User: A phenylalanine on a strand, surrounded by charged side chains, marks this site on RNA 2',3'-cyclic phosphodiesterase from Chloroflexota.

The target sequence is: MERIRSFIAIQLPPGVKAELAQLQGRLRPGTEAFVKWVEAEGIHLTLKFLGEVETGRIDGVVAAIAASVPGIGPFHLRLAGLGVFPSLARPRVVWVGVEGEVAKLLGLQRSLEVQLKPLGFPAEARAFTPHLTLGRVRERASAQEQRQLGEMVAATQFGTGSDFEVTSVSLMRSQLTPQGAIYSLISEIGL

The starting nanobody is: QVQLVESGGGLVRTGGSLRLSCAASGSDLDGLTFKWYRQAPGLQREWIATIASGGSTTYASSVEGRFTGSRENEETVYLYLNNLEPEDTAVYYCEVLIQDLEEYYWGQGTQVTVSS

Predicted structure:
């Protein structure tokens, strides 16, 4: 295949992934039929989803990422908050948010958007809202199942989690399989 | 599932114009980003335009100035092909991206043929 499903992300330390797995375990009972929970080892902070990208364009994307990082430097984030979007009444995604040096995270993301626009990856009109996806509601979920999930998420306590340092930006490949997505690193650029 | 329907292809003479459309159905989320590609016989599929969920557009250098993308609404976009040349003969595809779900879908394509 000459096309790669790819995205730009911040990868998480194993300890943070383990904490997210524990939270997923609290949400999993009664939901597995209609929520596809992300494998904890694959949880990440997406900066930009690129979709299917021709392999001949990958080097240009890597160069754009490299051009976006000068001046940012490493920074710290922490897990903060549990939610859904678009709404608790009709959730499609269950997520955990981040706090900490969010201004640096937002600056990095804006810099990426500037560098990626000429390559055919323009900025979204919607503001970037950093989050860690824990699970996705299956397309066939009923309205009752979605409401059940929203009520469970609203009732689940998760305040502030582990701090972690962001030291790099990764270009990742995603390969969809019946068992879920398989992620592999294409390139990693240090902050 | 999201389904995509391209339309508007056809046969035109050199210098002519066409409007292609791409409509997504089955989606219940805002935030669709549409990309246009084309594939001429014997060549690789080539990205030509992107229309973001907010309406911003970006073009490949091969079509910039001649092709214009626009967004009618959250689920429908157009590609205006102007000053067409025989080299523009290709099957034109749209791809929709659902950024928040990290999903993408393709249409079946619409044929554009430019005669000399």
């Amino acid at each position: 295949m000459e096309r790669i499903r790819s995205f730009i992300a911040i990868q998480l330390p194993p300890g943070v992934k383990a904490e997210l797995a524990q939270l997923q375990g609290r949400l999993r009972p009664g939901t597995e039929a209609f929520v596809k929970w992300v494998e904890a080892e694959g949880i990440h902070l997406t900066l930009k989803f690129l979709g299917e990208v021709e392999t001949g364009r990958i080097d240009g994307v890597v160069a754009a990422i490299a051009a976006s990082v000068p001046g940012i430097g490493p920074f710290h984030l922490r897990l903060a908050g549990l939610g859904v979007f678009p709404s608790l009444a009709r959730p499609r995604v269950v997520w955990v948010g981040v706090e900490g040096e969010v201004a640096k995270l937002l600056g990095l993301q804006r810099s990426l958007e500037v560098q990626l626009k000429p390559l055919g990856f323009p900025a979204e009109a919607r503001a970037f809202t950093p989050h860690l996806t824990l699970g996705r509601v299956r397309e066939r979920a009923s309205a009752q199942e979605q409401r059940q999930l929203g009520e469970m998420v609203a009732a689940t306590q998760f305040g502030t989690g582990s701090d972690f340092e962001v030291t790099s930006v990764s270009l990742m490949r995603s390969q969809l399989t019946p068992q879920g997505a398989i992620y592999s690193l294409i390139s990693e650029i240090g902050l | 599932q999201v389904q995509l329907v391209e339309s508007g292809g056809g046969l035109v003479r050199t210098g002519g114009s066409l409007r292609l459309s791409c409509a997504a159905s089955g989606s219940d989320l805002d935030g669709l980003t549409f990309k246009w590609y084309r594939q001429a016989p014997g060549l690789q599929r080539e990205w030509i335009a992107t229309i973001a969920s907010g309406g911003s557009t970006t073009y490949a250098s091969s079509v910039e100035g001649r092709f214009t993308g626009s967004r009618e609404n959250e689920e429908t976009v157009y590609l205006y092909l102007n000053n067409l040349e025989p080299e523009d003969t290709a099957v034109y595809y749209c791809e929709v991206l659902i950024q928040d779900l990290e999903e993408y879908y393709w249409g079946q394509g619409t044929q554009v043929t430019v005669s000399s």

How do they meet?

Model: The structures are models, and every effect on binding is computed from a predicted interface rather than measured. Numbering runs sequentially along each chain, without an antibody scheme. The binder's CDR3 loop covers that phenylalanine, target Phe49, while CDR2 rests on the target loop around Gly120 and Pro122. Each variant is compared with the template, the best design so far.

User: What does Leu97His do in CDR3?

Model: It is predicted to diminish binding. Leucine lies against target Phe49 and Gly51, whereas the histidine variant has no reliable placement. A polar ring may fit this nonpolar patch poorly.

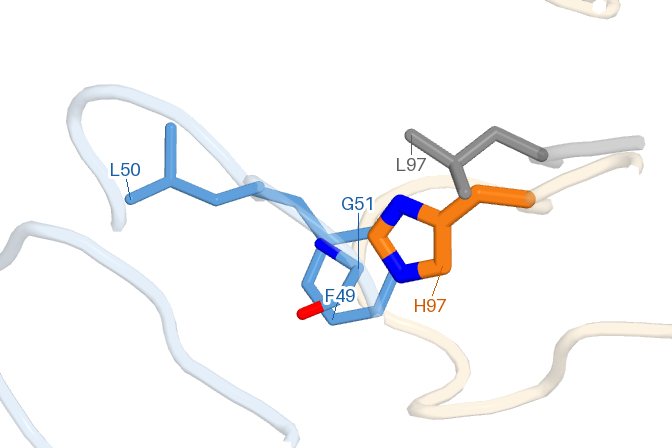
Leu97His laid onto the template's pose, with the old side chain gray, the new one orange, and target Phe49, Leu50 and Gly51 blue. Each close-up shows one of several predicted models, with close polar atoms joined by dashes; the text counts only contacts that most of the models share.

User: And Gly31Thr in CDR1?

Model: Predicted affinity holds steady. Glycine has no consistent partner, while threonine reaches target Arg126, and binder Gln99 gains a hydrogen bond to the target's Phe49 backbone. These additions bring no evident benefit, so the template stays.

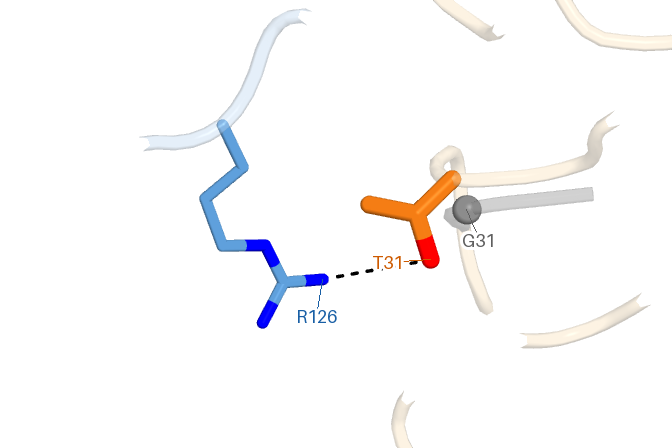
Gly31Thr beside target Arg126.

User: What about Glu102Trp in CDR3?

Model: Predicted affinity falls. Glutamate forms a salt bridge with target Arg136, hydrogen-bonds to Thr46, touches Phe49 and bonds through its backbone to Arg5. With tryptophan the pose becomes uncertain, probably because a bulky, neutral ring cannot sustain that polar network.

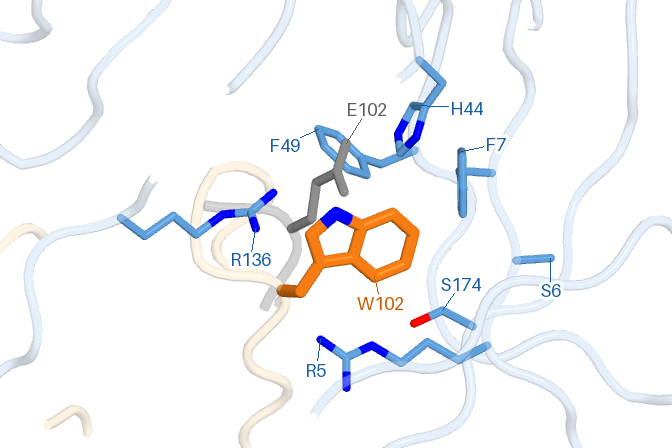
Glu102Trp among target residues including Arg5, His44, Phe49 and Arg136.

User: How does Asp100Leu fare in CDR3?

Model: It is predicted to boost binding and becomes the template. Aspartate's salt bridge with target Arg126 gives way to leucine packing against target Phe85. Binder Asp30 takes over Arg126, and binder Gln99 gains contacts with target Glu124 and the Phe49 backbone. The design seems to add a hydrophobic contact while keeping the arginine paired.

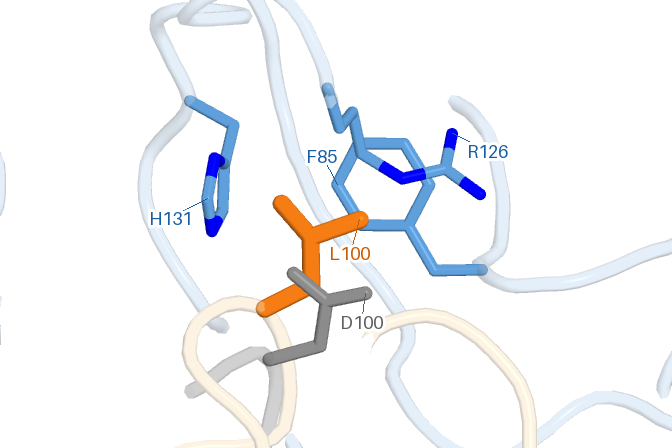
Asp100Leu with target Phe85, Arg126 and His131.

User: What happens with Ser27Lys in CDR1?

Model: Predicted binding is about the same, so serine stays. Neither residue engages the target steadily, and binder Thr58 loses contact with target Gly120 at no apparent cost.

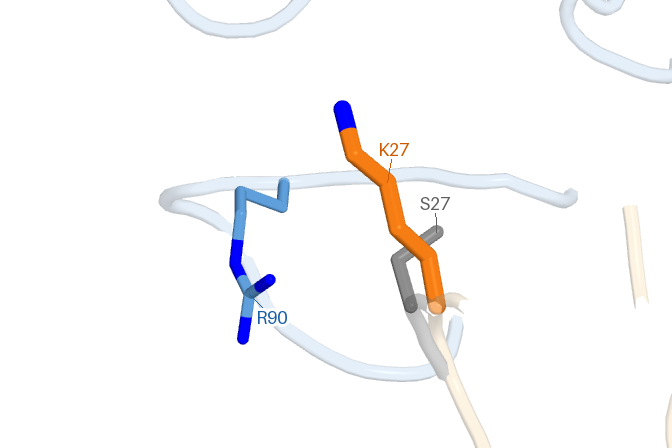
Ser27Lys with target Arg90.

User: And Asp30Thr, also in CDR1?

Model: This mutation is predicted to diminish binding. The salt bridge to target Arg126 dwindles to a glancing touch, suggesting that the negative charge matters here.

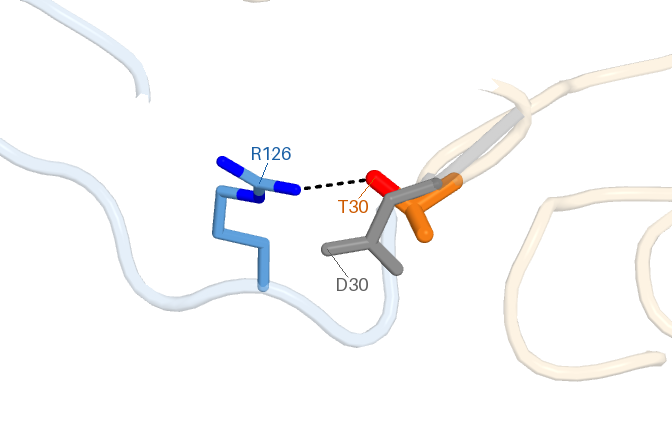
Asp30Thr beside target Arg126.

User: What does Tyr104Lys do in CDR3?

Model: Predicted affinity falls sharply. Tyrosine rests against target Arg5, Phe49 and Glu52 and hydrogen-bonds to that glutamate. The lysine variant cannot be placed with confidence. Although lysine could in principle pair with Glu52, nearby Arg5 may repel it.

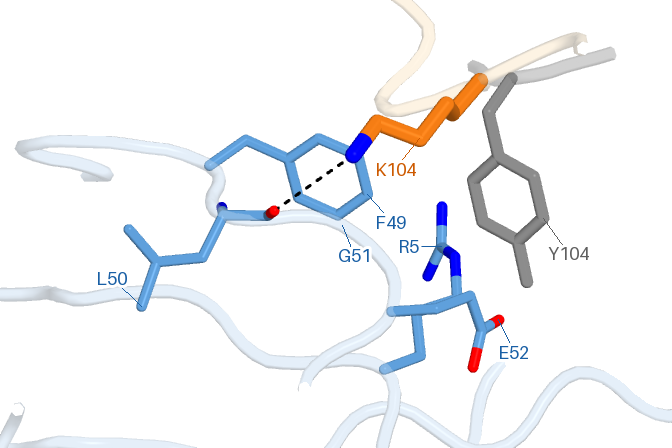
Tyr104Lys with target Arg5, Phe49 and Glu52.

User: How about Thr50Ile in CDR2?

Model: It is predicted to diminish binding greatly. Threonine hydrogen-bonds to the target's Gly120 backbone and leans on Pro122, while isoleucine yields no dependable pose. Replacing the hydroxyl with a larger hydrocarbon group plausibly removes the bond and crowds the loop.

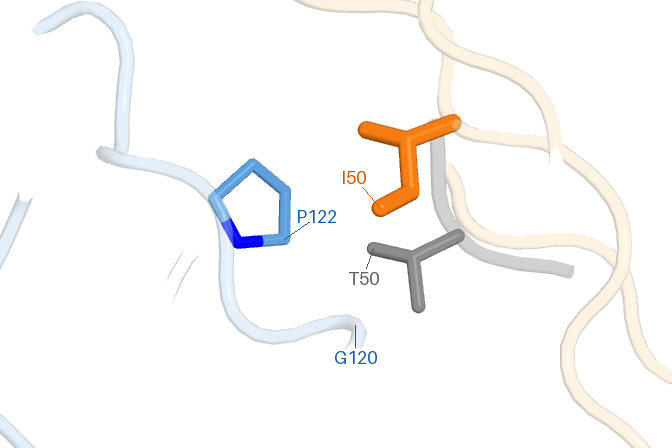
Thr50Ile beside target Gly120 and Pro122.

User: And Gln99His in CDR3?

Model: Predicted affinity falls. Histidine keeps glutamine's contact with target Glu124 but loses both the packing and the backbone hydrogen bond at Phe49. Binder Thr33 and Ser53 also lose their bonds to Glu124. The flexible amide may reach where a ring cannot.

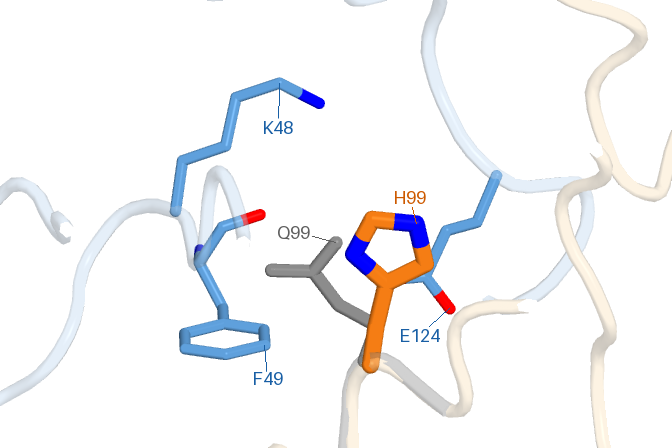
Gln99His with target Lys48, Phe49 and Glu124.

User: What comes of Leu97Val in CDR3?

Model: Valine is predicted to diminish binding. Like leucine, it touches target Phe49, and binder Trp47 gains contact with target Leu119, but binder Asp30 loses its salt bridge. Together with the histidine result, this suggests that both leucine's length and its nonpolar character count.

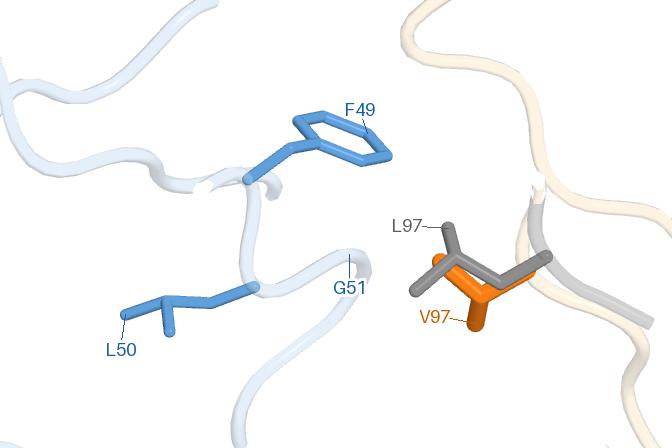
Leu97Val with target Phe49, Leu50 and Gly51.

User: What about Thr58Pro in CDR2?

Model: Predicted affinity barely moves, and the template stands. Proline keeps the contact with target Gly120 and adds Pro122, while binder Ser53 loses its hydrogen bond to target Glu124. Gain and loss may cancel.

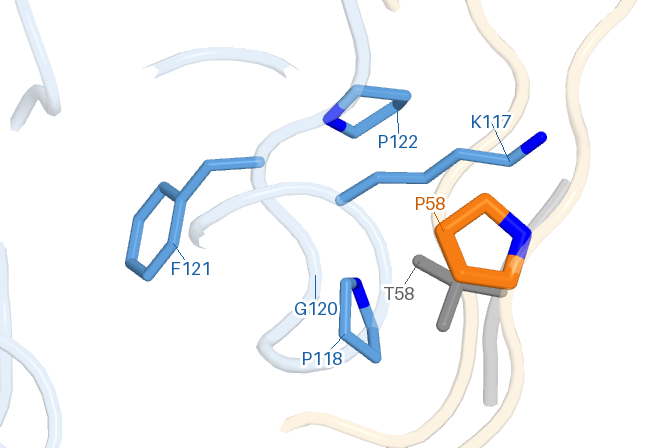
Thr58Pro with target Lys117, Gly120 and Pro122.

User: And Thr58Asp?

Model: Predicted affinity falls steeply. Aspartate trades contact with target Gly120 for a salt bridge to Lys117, but the pose shifts. Binder Asp30, Thr33 and Lys35 lose their respective bonds to target Arg126, Glu124 and Leu50. The new charge pair apparently comes at the expense of the wider interface.

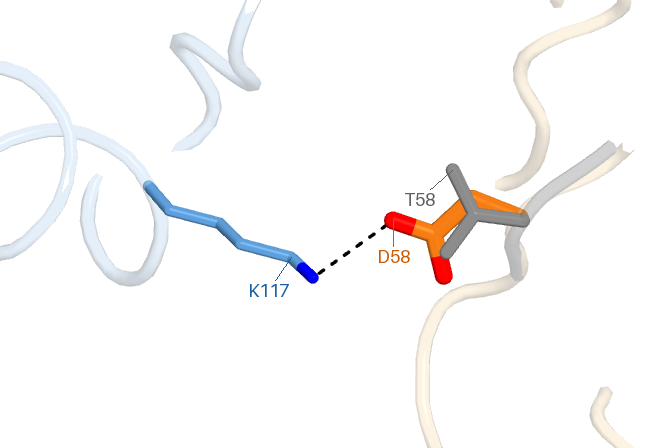
Thr58Asp beside target Lys117, with the old binder laid onto the new pose.

User: And Thr58Val?

Model: Predicted affinity rises, and this variant becomes the template. Valine extends the contact with target Gly120 to Lys117, Pro118 and Pro122, although binder Thr33 and Ser53 lose their bonds to target Glu124. A nonpolar side chain of threonine's shape seems to fill this patch better than proline or aspartate.

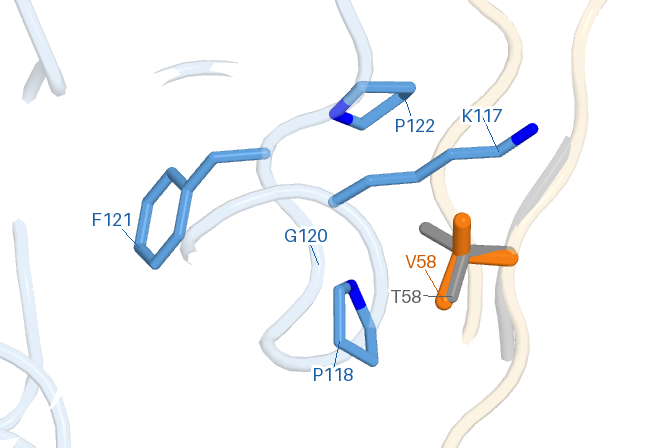
Thr58Val with target Lys117, Pro118, Gly120 and Pro122.

User: What does Ser53Leu do in CDR2?

Model: It leaves predicted binding essentially unchanged and is not kept. Serine hydrogen-bonds to the target's Ala125 backbone. Leucine bonds there through its own backbone and also lies against Glu124 and Arg126, charged partners that may offer a hydrocarbon little reward.

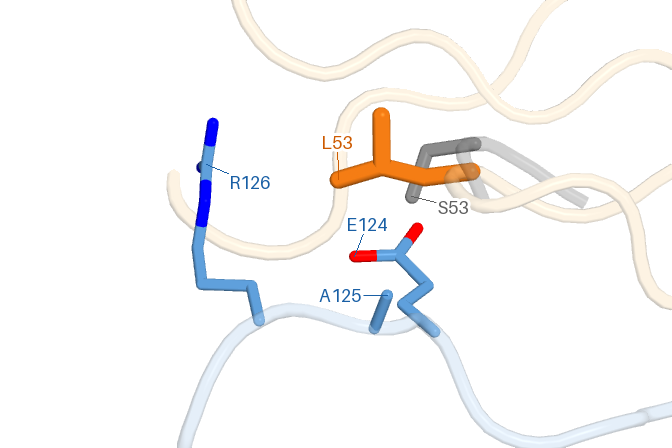
Ser53Leu with target Glu124, Ala125 and Arg126.

User: How does Gly31Pro fare in CDR1?

Model: Proline is predicted to diminish binding. Glycine only grazes target Glu124, whereas proline rests on Ala125, with mixed changes elsewhere. The contacts do not explain the decline, though proline may restrict the loop's backbone unfavorably.

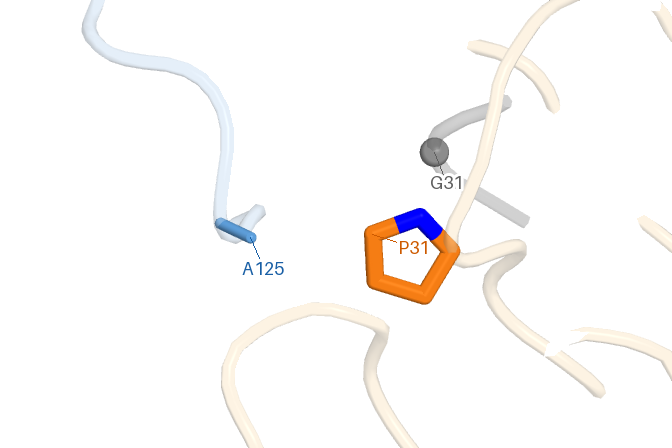
Gly31Pro beside target Ala125, with the old binder laid onto the new pose.

User: What about Tyr104Asn in CDR3?

Model: Predicted affinity rises markedly, making this the template. Asparagine gives up some of tyrosine's packing but still touches target Phe49, keeps a hydrogen bond to Glu52 and adds one to Arg5. Binder Lys35 and Tyr37 now bond to the Glu52 backbone, and binder Thr33 regains target Glu124. A small, neutral amide may suit both charged neighbors, unlike lysine, while letting the binder settle closer.

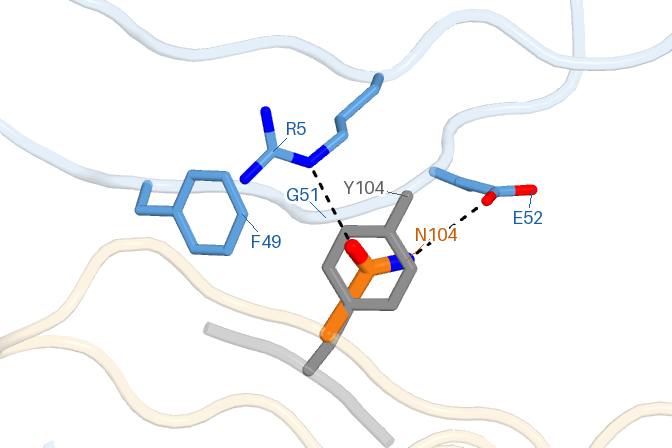
Tyr104Asn with target Arg5, Phe49, Gly51 and Glu52.

User: And Gly31Phe in CDR1?

Model: No real change in binding is predicted, so glycine remains. Glycine brushes target Glu124 and Arg126, while phenylalanine lies against Ala125 and Arg126, and binder Gln99 loses its bond to Glu124. As with threonine, extra contact here seems to add little.

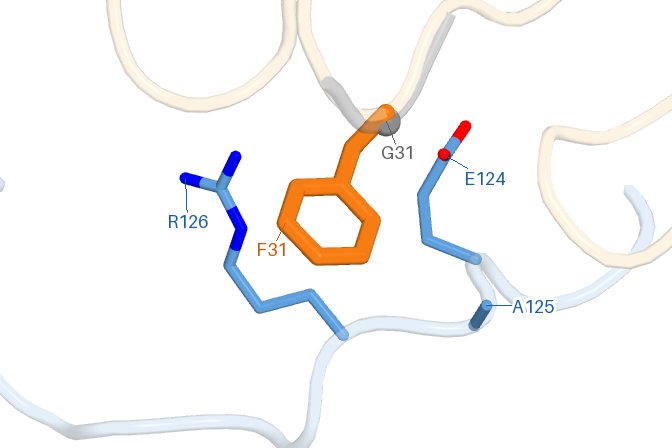
Gly31Phe with target Glu124, Ala125 and Arg126.

User: What does Leu100Val do in CDR3?

Model: Predicted affinity stays level, and leucine is retained. Both side chains meet target Phe85, suggesting that nonpolar character matters more here than exact length.

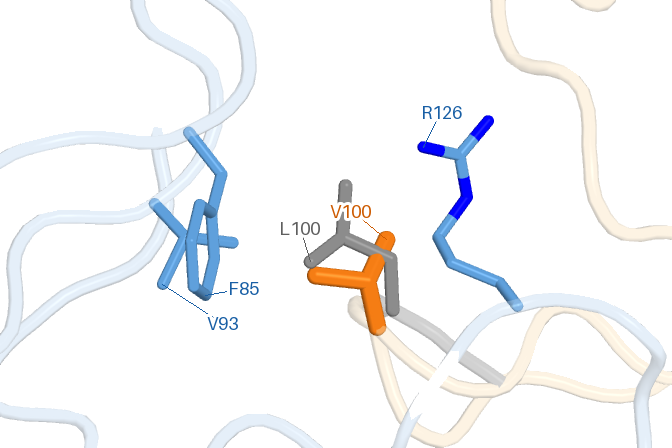
Leu100Val with target Phe85, Val93 and Arg126.

User: Which design comes out best overall?

Model: Thr58Val+Asp100Leu+Tyr104Asn, which has a confidently modelled interface and a predicted affinity far above the starting nanobody's.

Its sequence is: QVQLVESGGGLVRTGGSLRLSCAASGSDLDGLTFKWYRQAPGLQREWIATIASGGSTVYASSVEGRFTGSRENEETVYLYLNNLEPEDTAVYYCEVLIQLLEENYWGQGTQVTVSS

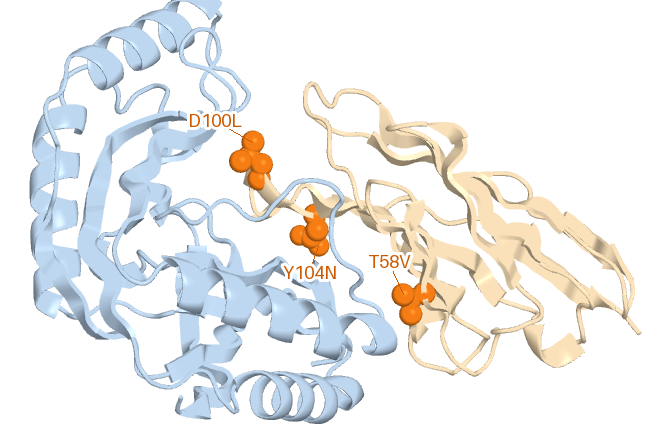
The whole final complex, with the target pale blue, the binder pale orange and the side chains of Thr58Val+Asp100Leu+Tyr104Asn as orange spheres.

User: What does this target want from a binder?

Model: Around target Phe49, the predictions favor binder Leu97 for nonpolar packing, accompanied by well-matched polar groups: Gln99 for the target backbone, Glu102 for target Thr46 and Arg136, and a small, neutral Asn104 between target Arg5 and Glu52. Farther out, they favor valine at binder position 58 against the target's prolines, and leucine or valine at 100 against target Phe85. They also favor keeping binder Thr50's hydroxyl for target Gly120 and binder Asp30's charge for target Arg126.

In the binder, they argue against lysine at 104, aspartate at 58 and isoleucine at 50 most strongly, and also against histidine or valine at 97, histidine at 99, tryptophan at 102, threonine at 30 and proline at 31. The larger side chains tried at 27, 31 and 53 bring no predicted gain, even where they add contacts.